Antibody Fv design against a bacterial DUF3253 domain-containing protein

The target was a bacterial DUF3253 domain-containing protein, its residues written here without a prefix: MPDDKIEIENINTPGRAGRVNRGKYLAMRDALLAVLPDRAPGLTVADAKQALLPRLPEELFPGGSTAGWWLKAVQLDLEAKGRIRRAALKPLHLYRVAD

The starting Fv, with heavy (H:) and light (L:) chains each numbered sequentially, was: VH: QVQLQQSDAELVKPGASVKISCKASGYTITEANMHWVKQKPEQGLEWIGYINPKNDYIKYNEKFKGKATLTADKSSSTAYMQLNSLTSEDSAVYFCKMQGGGYWGQGTTLTVSS VL: DIVMTQSQKFMSTSLGNRVSVTCKASQNIAGDVAWFQQKPGQSPKTLIYSASKRHSGVPDRFTGSGSGTDFTLTINNVQSEDLAEYFCQQYFDLPRTFGGGTKLEIK

A model of the two together, with the target as the first chain:
């Protein structure tokens, strides 16, 4: 059976893994990857958050609660896994990469 | 048009090291992660790791930690993989691959022979 | 590690036929599957990413489908140049892992 937790990394603190709720992680991951463009420069973090909020399951994120924390946690993990990249702009922009 | 040009085939003795190059053209090397893949004859493909040439962030497959070292040189638009302490198990074709663009290098055949 | 299983190692078909290559993941990987074609003596070529999106320049007779754990690469109207080995790969989590490959032969 799958663990109810998932290990995540943070690109800013390599080698330090945390464990978070699997259901919330996967929901945020799916929402974030769905809204990010697949080409640089992508979206600002603020615009990505606005776009993904309606995609979050209400039962996991009631009224969008905690979405900011989960977005940052998932973003940093996906960067460490090579699924998201930053564009060097101010404010910071994110885009997704495939394969 | 994107192209990944790898260095020539190598024949080396056990215990040696080799450094395989992958020169990128048709894009700026910092725009994409570079992956390395091993293929042995009659065997499948194994992912070795990737490097982000923009910030030198690297992830290795645990199986290749200590065996492989990934680097990139932005000024020459070239990614490198060094393989250390070679044994016959390291004999394979090695590919570089640009992430997100679907482009592969032509492969570099490494033969480790006594 | 996520295991990608291609249960058929060999498939045989005739020109113009339709074939389906399957790939099963050991866990839910959403749609994070790519398919590669490797002709004898050549490097792999990306056909499909995101389970169903064709890479640029790939003929539309190649289609990908599936999500979760079960994925299929379908080749319609098989041509002689489709003689190759086909690999799936997951990129949901690290390490990235490949299926064992399916060799397509033409009678």
């Amino acid at each position: 059976m799958p663990d109810d937790k998932i290990e995540i990394e943070n690109i800013n603190t390599p080698g330090r893994a945390g464990r978070v709720n699997r259901g919330k992680y996967l929901a945020m991951r799916d929402a974030l990857l769905a809204v990010l463009p697949d080409r640089a420069p992508g979206l600002t973090v603020a615009d990505a958050k606005q776009a993904l909020l309606p995609r979050l399951p209400e039962e996991l994120f009631p009224g969008g609660s905690t979405a900011g924390w989960w977005l940052k946690a998932v973003q940093l993990d996906l960067e460490a896994k090579g699924r998201i990249r930053r564009a060097a702009l101010k404010p910071l922009h994110l885009y997704r990469v495939a394969d | 048009q994107v192209q990944l040009q790898q260095s020539d085939a190598e024949l080396v003795k056990p215990g040696a090291s080799v450094k395989i190059s992958c020169k990128a053209s048709g894009y700026t090397i910092t725009e994409a992660n570079m992956h390395w893949v091993k293929q042995k004859p009659e065997q499948g493909l194994e992912w070795i790791g990737y490097i982000n040439p923009k910030n030198d962030y690297i992830k290795y497959n645990e199986k290749f930690k200590g065996k492989a070292t990934l680097t990139a040189d932005k000024s020459s638009s070239t990614a490198y993989m060094q393989l250390n302490s070679l044994t016959s198990e390291d004999s394979a074709v090695y590919f570089c691959k640009m992430q997100g663009g679907g482009y592969w290098g032509q492969g570099t055949t490494l033969t480790v022979s006594s | 590690d996520i295991v990608m299983t291609q249960s058929q190692k060999f498939m045989s078909t005739s020109l113009g036929n339709r074939v389906s290559v399957t790939c099963k993941a050991s866990q839910n990987i959403a749609g994070d599957v790519a398919w590669f074609q490797q002709k004898p003596g050549q490097s792999p070529k990306t056909l499909i990413y995101s389970a169903s999106k064709r890479h640029s320049g790939v003929p539309d007779r190649f289609t990908g489908s599936g999500s979760g754990t079960d994925f299929t690469l379908t080749i319609n109207n098989v041509q002689s140049e489709d003689l190759a080995e086909y690999f799936c790969q997951q990129y949901f989590d690290l390490p990235r892992t490949f299926g064992g490959g399916t060799k397509l032969e033409i009678k």

All structures were modelled, and every binding outcome is a prediction drawn from those models rather than a measurement.

When H:Lys54 to Gly, L:Asp93 to Asn and L:Leu94 to Thr were introduced in step 1, predicted binding improved. In CDR-L3, L:Thr94 kept leucine's packing on Lys81 and added a hydrogen bond to Glu9, while L:Asn93 traded a salt bridge with Lys81 for a hydrogen bond. H:Lys54 had only grazed Arg85 and Arg86, so removing its positive charge may have eased repulsion. This design became the current lead.

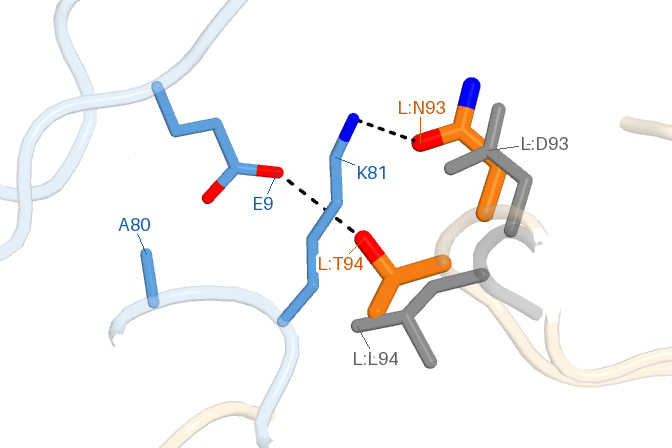
L:Leu94 to Thr and L:Asp93 to Asn by Glu9, Ala80 and Lys81, with old side chains gray, new ones orange and target residues blue. In every panel, a dashed line is a polar contact in that particular model; a bond that most other predictions lack is treated as absent in the text.

Step 2 changed the binder by H:Thr30 to Asp, H:Asn52 to Tyr and L:Tyr91 to Glu. What followed for predicted binding was severe impairment. Both heavy-chain positions lost hydrogen bonds to Arg85, although H:Tyr52 packed against it. L:Glu91 kept a backbone hydrogen bond to Arg83 but lost the ring's packing on Arg83 and Asp99, whose charge probably disfavored another acid.

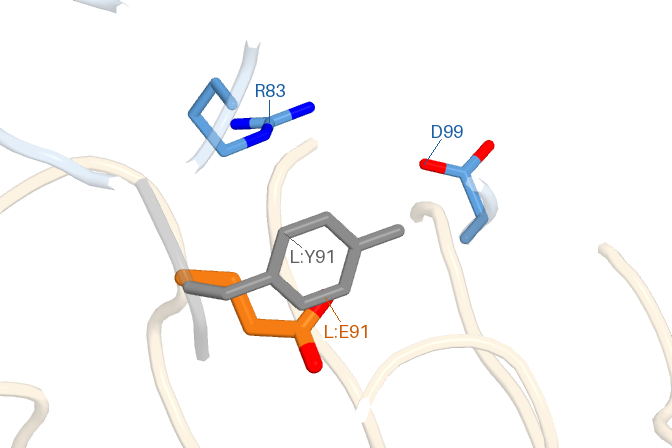
L:Tyr91 to Glu, with Arg83 and Asp99.

In step 3, it was through L:Gln89 to His, L:Tyr91 to Gln and L:Thr94 to Tyr that the binder was modified, and its predicted affinity fell sharply. The complex could not be modelled reliably, so there were no new contacts to interpret. The replacements had removed both the ring against Arg83 and the small side chain between Glu9 and Lys81.

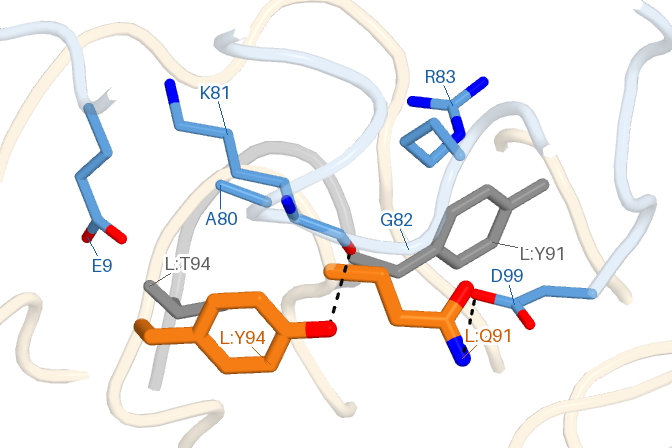
L:Thr94 to Tyr and L:Tyr91 to Gln, with Glu9, Ala80 to Arg83, and Asp99.

When step 4 brought in H:Glu31 to Met, H:Gln99 to Leu and L:Tyr91 to Arg, modelled binding was greatly weakened. H:Met31 gained a backbone hydrogen bond to Tyr95, and L:Arg91 formed a salt bridge with Asp99, but H:Lys97 lost its own bridge there and the tyrosine's packing disappeared. In CDR-H3, leucine could not reproduce glutamine's hydrogen bond to the Gly82 backbone.

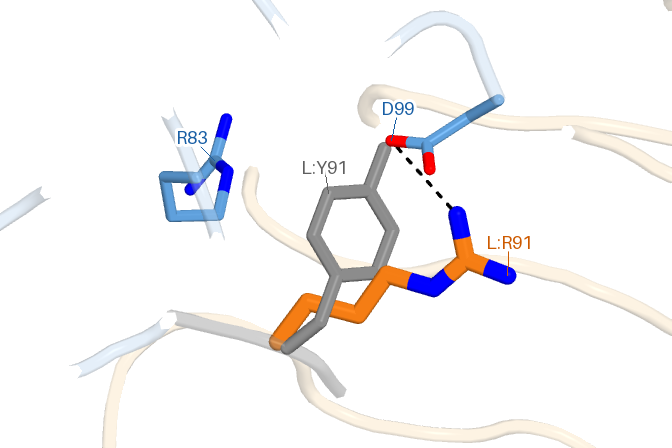
L:Tyr91 to Arg, with Arg83 and Asp99.

Step 5 made the replacements H:Tyr57 to Ile, H:Gln99 to Arg and H:Gly100 to Tyr. The predicted result was a large loss of binding. The binder shifted, with H:Tyr100 lying against Ala98 and Asp99 and H:Asn33 leaving Arg85. H:Ile57 lost the ring's packing on Ile11 and Ala80, and H:Arg99 no longer bonded to Gly82. The larger CDR-H3 side chains may not have fitted the original pose.

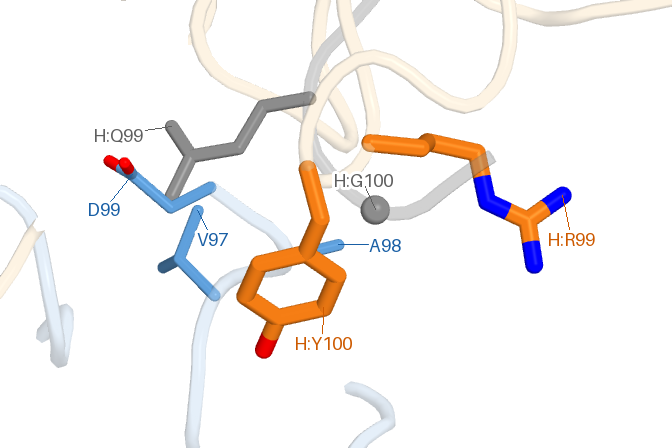
H:Gln99 to Arg and H:Gly100 to Tyr by Val97, Ala98 and Asp99, with the old binder laid onto the new pose.

Step 6 modified the binder through H:Gly54 to Leu, H:Asn55 to Gln and H:Gly101 to Val, and its expected affinity rose. None of these positions had made steady contact before. H:Leu54 and H:Gln55 now packed on Arg86, plausibly because longer, uncharged side chains let CDR-H2 reach that strand, while H:Val101 still made no steady contact. The salt bridge from H:Lys97 to Asp99 was lost here too, suggesting it was dispensable. All three replacements passed into the current lead.

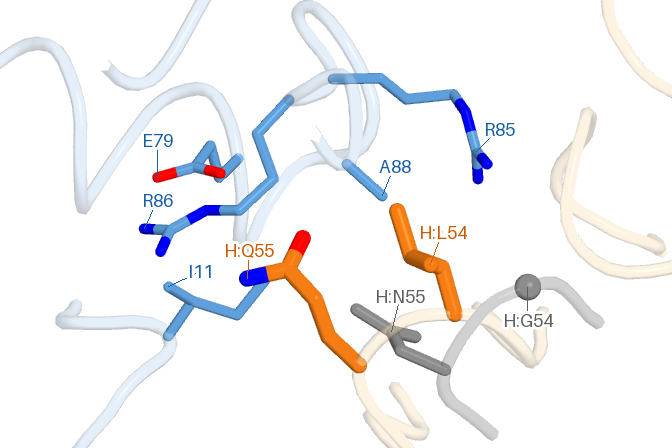
H:Asn55 to Gln and H:Gly54 to Leu, with Ile11, Glu79, Arg85, Arg86 and Ala88.

When H:Thr28 to Asp, H:Asn33 to Asp and L:Tyr91 to Arg were introduced in step 7, predicted binding weakened. H:Asp28 stayed clear of the target, H:Asp33 turned a hydrogen bond with Arg85 into a salt bridge, and L:Arg91 paired with Asp99. These charge pairs apparently did not make up for the lost tyrosine packing on Arg83, Ala98 and Asp99, or for H:Gln99 losing its bonds to Gly82 and Asp99.

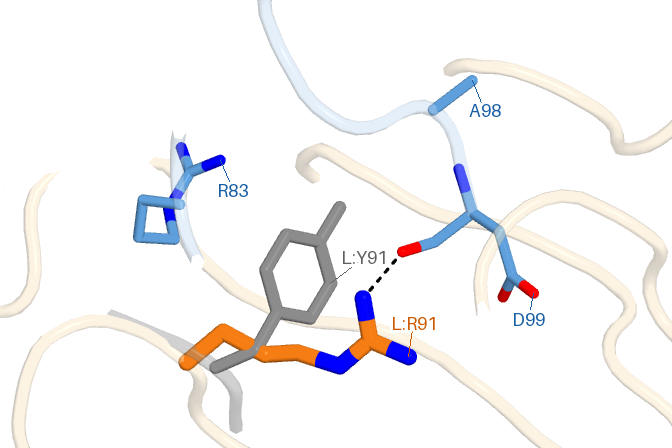
L:Tyr91 to Arg, with Arg83, Ala98 and Asp99.

In step 8 the binder was changed by H:Ala32 to Tyr, H:Asn52 to Asp and L:Phe92 to Gln. What followed in the prediction was poorer binding. H:Asp52 gained a salt bridge with Arg85, which H:Tyr32, like alanine, only brushed. L:Gln92 bonded to Arg83 through its backbone but gave up phenylalanine's contacts with Arg29, and L:Asp32 lost its salt bridge there. Releasing that helix residue was a likely cost.

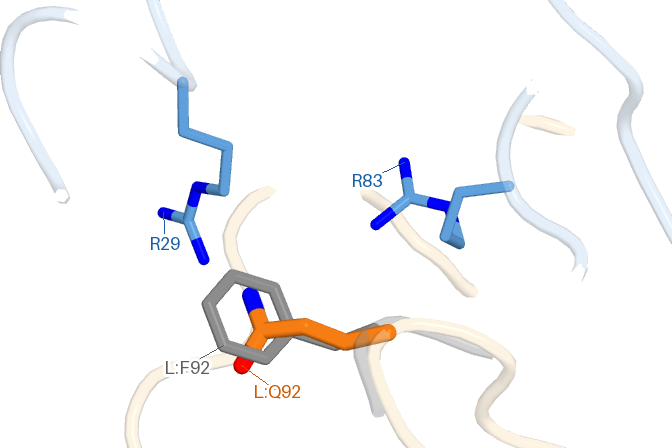
L:Phe92 to Gln, with Arg29 and Arg83.

It was through H:Tyr50 to His, H:Asn52 to Tyr and L:Phe92 to Leu that step 9 altered the binder, and computed affinity fell. H:Tyr50 had hydrogen-bonded to the backbones of Glu79, Ala80 and Gly82, where a helix ends, and the shorter histidine kept none of these bonds. The pose moved, with H:Tyr52 leaving Arg85 for Ile11 and L:Leu92 leaving Arg29 for Ile6 and Leu26. The packing on Arg86 also disappeared.

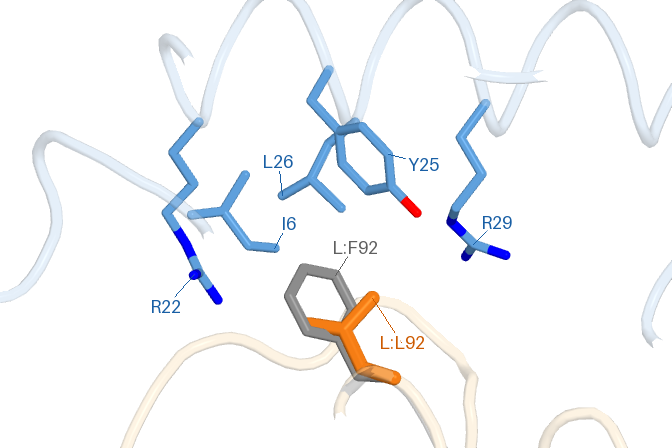
L:Phe92 to Leu by Ile6, Arg22, Tyr25, Leu26 and Arg29, with the old binder laid onto the new pose.

When step 10 introduced H:Glu31 to Asp, L:Tyr49 to His and L:Phe92 to Trp, modelled binding improved. L:Trp92 kept the packing and backbone hydrogen bond to Arg29 and also reached Leu26, so its broader ring may have covered this helix better. The framework residue L:His49 packed on Ala98 as tyrosine had, while H:Asp31 lost backbone hydrogen bonds to Arg85 and Tyr95. The three were carried forward together as the current lead.

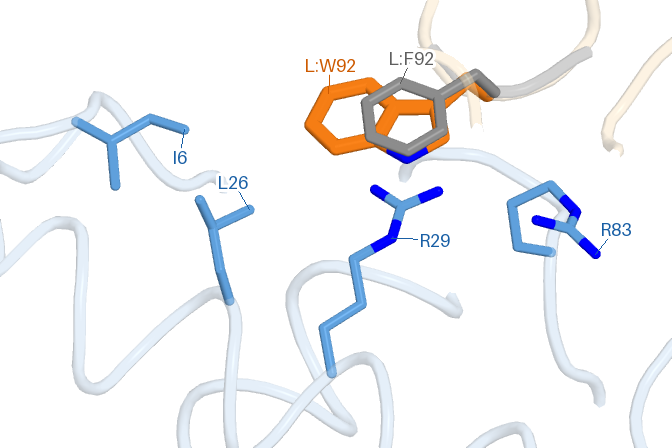
L:Phe92 to Trp, with Ile6, Leu26, Arg29 and Arg83.

Step 11 changed the binder by H:Ala32 to Tyr, H:Asn33 to Tyr and L:Trp92 to Glu. A large drop in predicted binding followed. H:Tyr32 again added little, and H:Tyr33 exchanged the hydrogen bond to Arg85 for packing and a bond to the Glu79 backbone. L:Glu92 formed a salt bridge with Arg29, but L:Asp32 lost its own, so the ring's packing was seemingly surrendered for no extra charge pair.

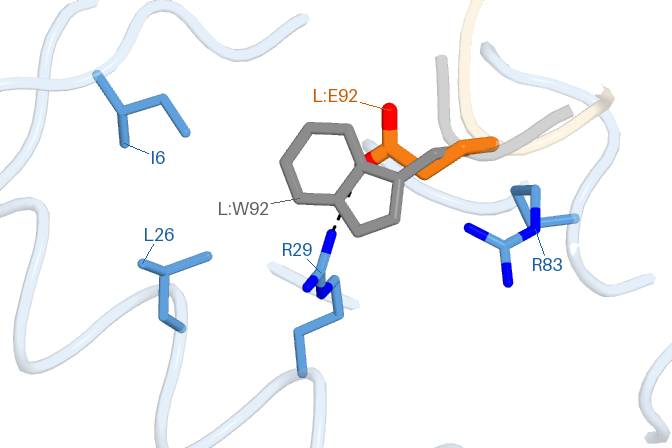
L:Trp92 to Glu, with Ile6, Leu26, Arg29 and Arg83.

In step 12 the binder was modified through H:Tyr50 to Lys, H:Asn52 to Thr and L:Asn93 to Arg, and its expected affinity fell steeply. H:Lys50 kept only the Ala80 bond of tyrosine's three, and H:Thr52 lost the hydrogen bond to Arg85. L:Arg93 left Lys81 for a salt bridge with Glu7. Adding positive charge around Lys81 may have compounded these losses.

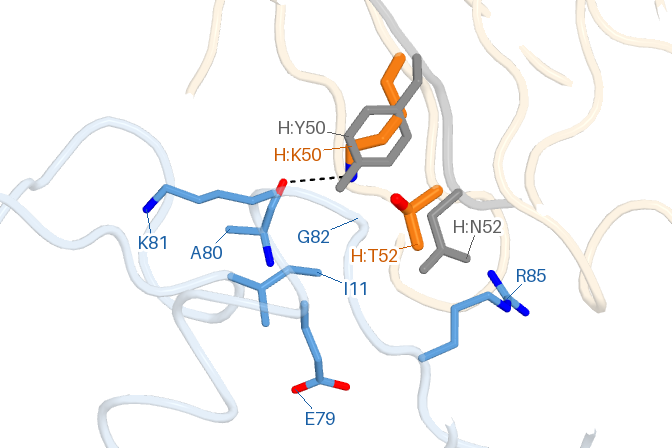
H:Tyr50 to Lys and H:Asn52 to Thr, with Ile11, Glu79 to Gly82, and Arg85.

When H:Tyr50 to Asp, H:Tyr57 to Glu and L:Trp92 to Arg were introduced in step 13, predicted binding was much weaker. No dependable pose emerged, leaving the cause uncertain. Three aromatic residues had become charged at once, including the one that had rested on Ile11, Pro14 and Ala80 and the one that had covered Leu26 and Arg29.

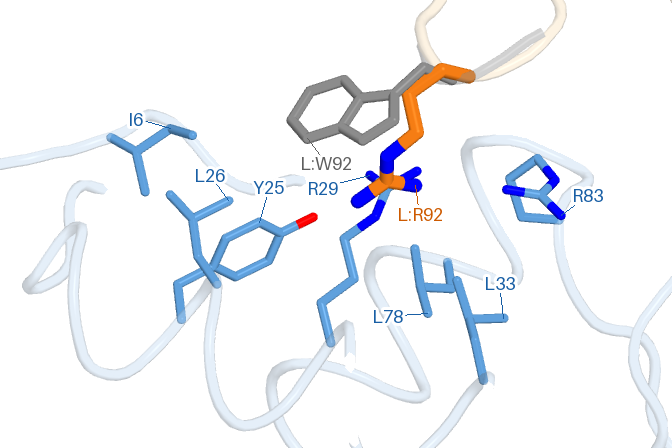
L:Trp92 to Arg laid onto the earlier design's pose, with Ile6, Tyr25, Leu26, Arg29, Leu33, Leu78 and Arg83.

Step 14 made the replacements H:Gln55 to Asn, L:Trp92 to Phe and L:Asn93 to Asp. The predicted consequence was impaired binding. L:Asp93 regained the salt bridge with Lys81, and L:Phe92 still packed on Leu26 and Arg29, though without the backbone hydrogen bond. The shorter H:Asn55 lost contact with Arg86, as did its neighbor H:Leu54, suggesting that the two positions worked together.

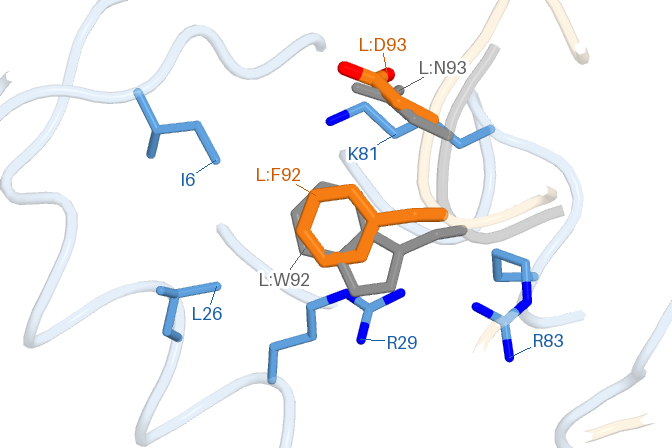
L:Trp92 to Phe and L:Asn93 to Asp, with Ile6, Leu26, Arg29, Lys81 and Arg83.

It was through H:Asp31 to Glu, H:Gln55 to Asn and L:Trp92 to Phe that step 15 modified the binder, and computed affinity fell sharply. The packing on Arg86 and the backbone hydrogen bond to Arg29 were again lost. H:Glu31, like aspartate, only skimmed Arg85 and Tyr95. The contacts did not clearly explain why the decline exceeded that of step 14.

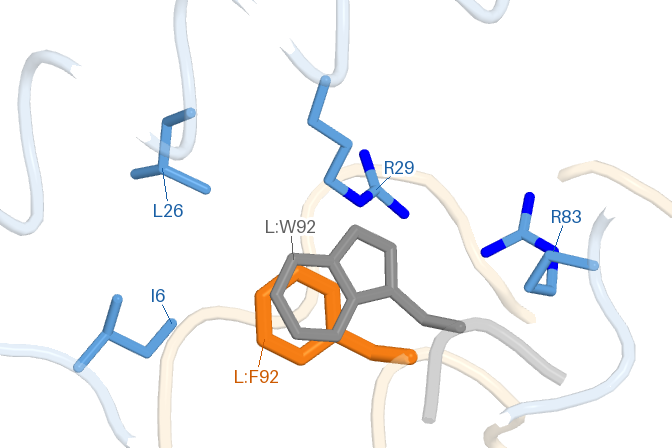
L:Trp92 to Phe, with Ile6, Leu26, Arg29 and Arg83.

When step 16 introduced H:Asp31 to Trp, H:Leu54 to Tyr and L:Asp32 to Ile, modelled binding was greatly weakened. H:Trp31 gained no firm contact, while H:Tyr54 kept Arg86 and reached Ala88. In CDR-L1, L:Ile32 packed on Arg83 but could not replace aspartate's salt bridges with Arg29 and Arg83. This was probably the main cost, especially as L:Tyr91 also lost its packing on Arg83.

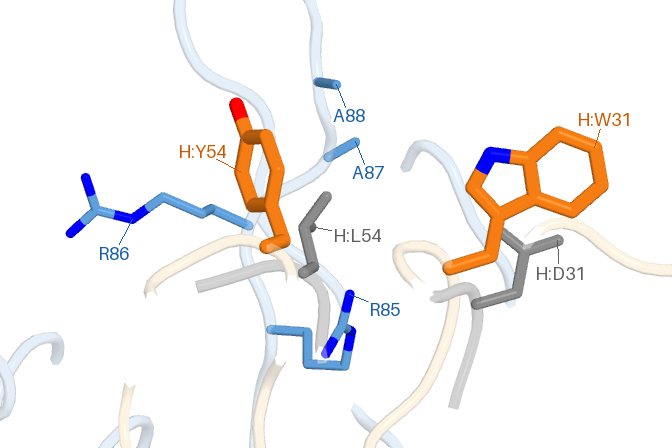
H:Leu54 to Tyr and H:Asp31 to Trp, with Arg85 to Ala88.

Step 17 changed the binder by H:Asp31 to Tyr, L:Ser50 to Asn and L:Arg96 to Lys. What followed was a decline in predicted binding. The first two positions remained at the edge of contact. L:Arg96 had linked the Lys81 backbone to Asp99, and lysine kept neither interaction. Arginine's broad guanidinium group, rather than its charge alone, therefore seemed to matter.

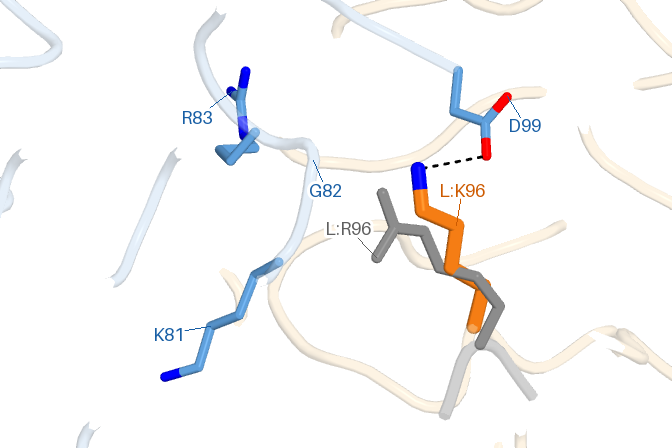
L:Arg96 to Lys, with Lys81, Gly82, Arg83 and Asp99.

The best design was the lead from step 10, which combined the replacements of steps 1, 6 and 10. It had a confidently modelled interface and far better predicted binding than the start, and its sequence was: VH: QVQLQQSDAELVKPGASVKISCKASGYTITDANMHWVKQKPEQGLEWIGYINPLQDYIKYNEKFKGKATLTADKSSSTAYMQLNSLTSEDSAVYFCKMQGVGYWGQGTTLTVSS VL: DIVMTQSQKFMSTSLGNRVSVTCKASQNIAGDVAWFQQKPGQSPKTLIHSASKRHSGVPDRFTGSGSGTDFTLTINNVQSEDLAEYFCQQYWNTPRTFGGGTKLEIK

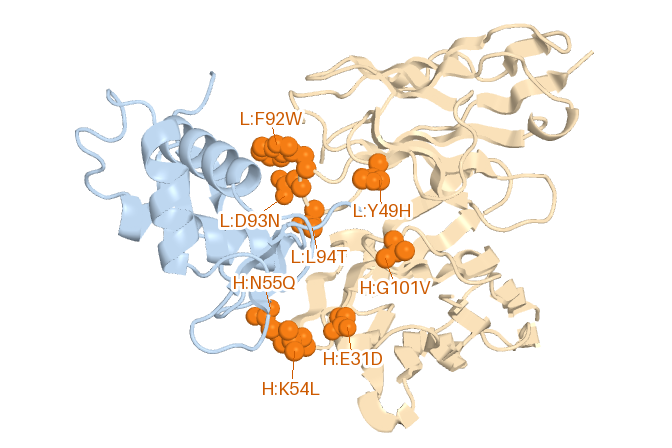
The whole final complex, with the target pale blue, the binder pale orange and side chains that differ from the start as orange spheres.

Because replacements always came in threes, preferences at single positions remained inferences. The predictions favored aromatic rings at four sites: H:Tyr50 bonding to the backbone from Glu79 to Gly82, H:Tyr57 on Ile11, Pro14 and Ala80, L:Tyr91 on Arg83, Ala98 and Asp99, and L:Trp92 on Leu26 and Arg29. They favored an acid at L:Asp32 for Arg29 and Arg83, and arginine at L:Arg96 for Lys81 and Asp99. Elsewhere they leaned toward uncharged side chains, with H:Asn33 and H:Asn52 bonding to Arg85, H:Leu54 and H:Gln55 reaching Arg86, H:Gln99 bonding to Gly82 and Asp99, and L:Asn93 and L:Thr94 against Lys81.

The predictions argued against trading those rings for charged or smaller residues, adding bulk at H:Gln99 and H:Gly100, shortening H:Gln55, or removing the charge of L:Asp32. Although the site was rich in arginine, designs that gained a salt bridge while losing established packing or hydrogen bonds were repeatedly predicted to bind less well.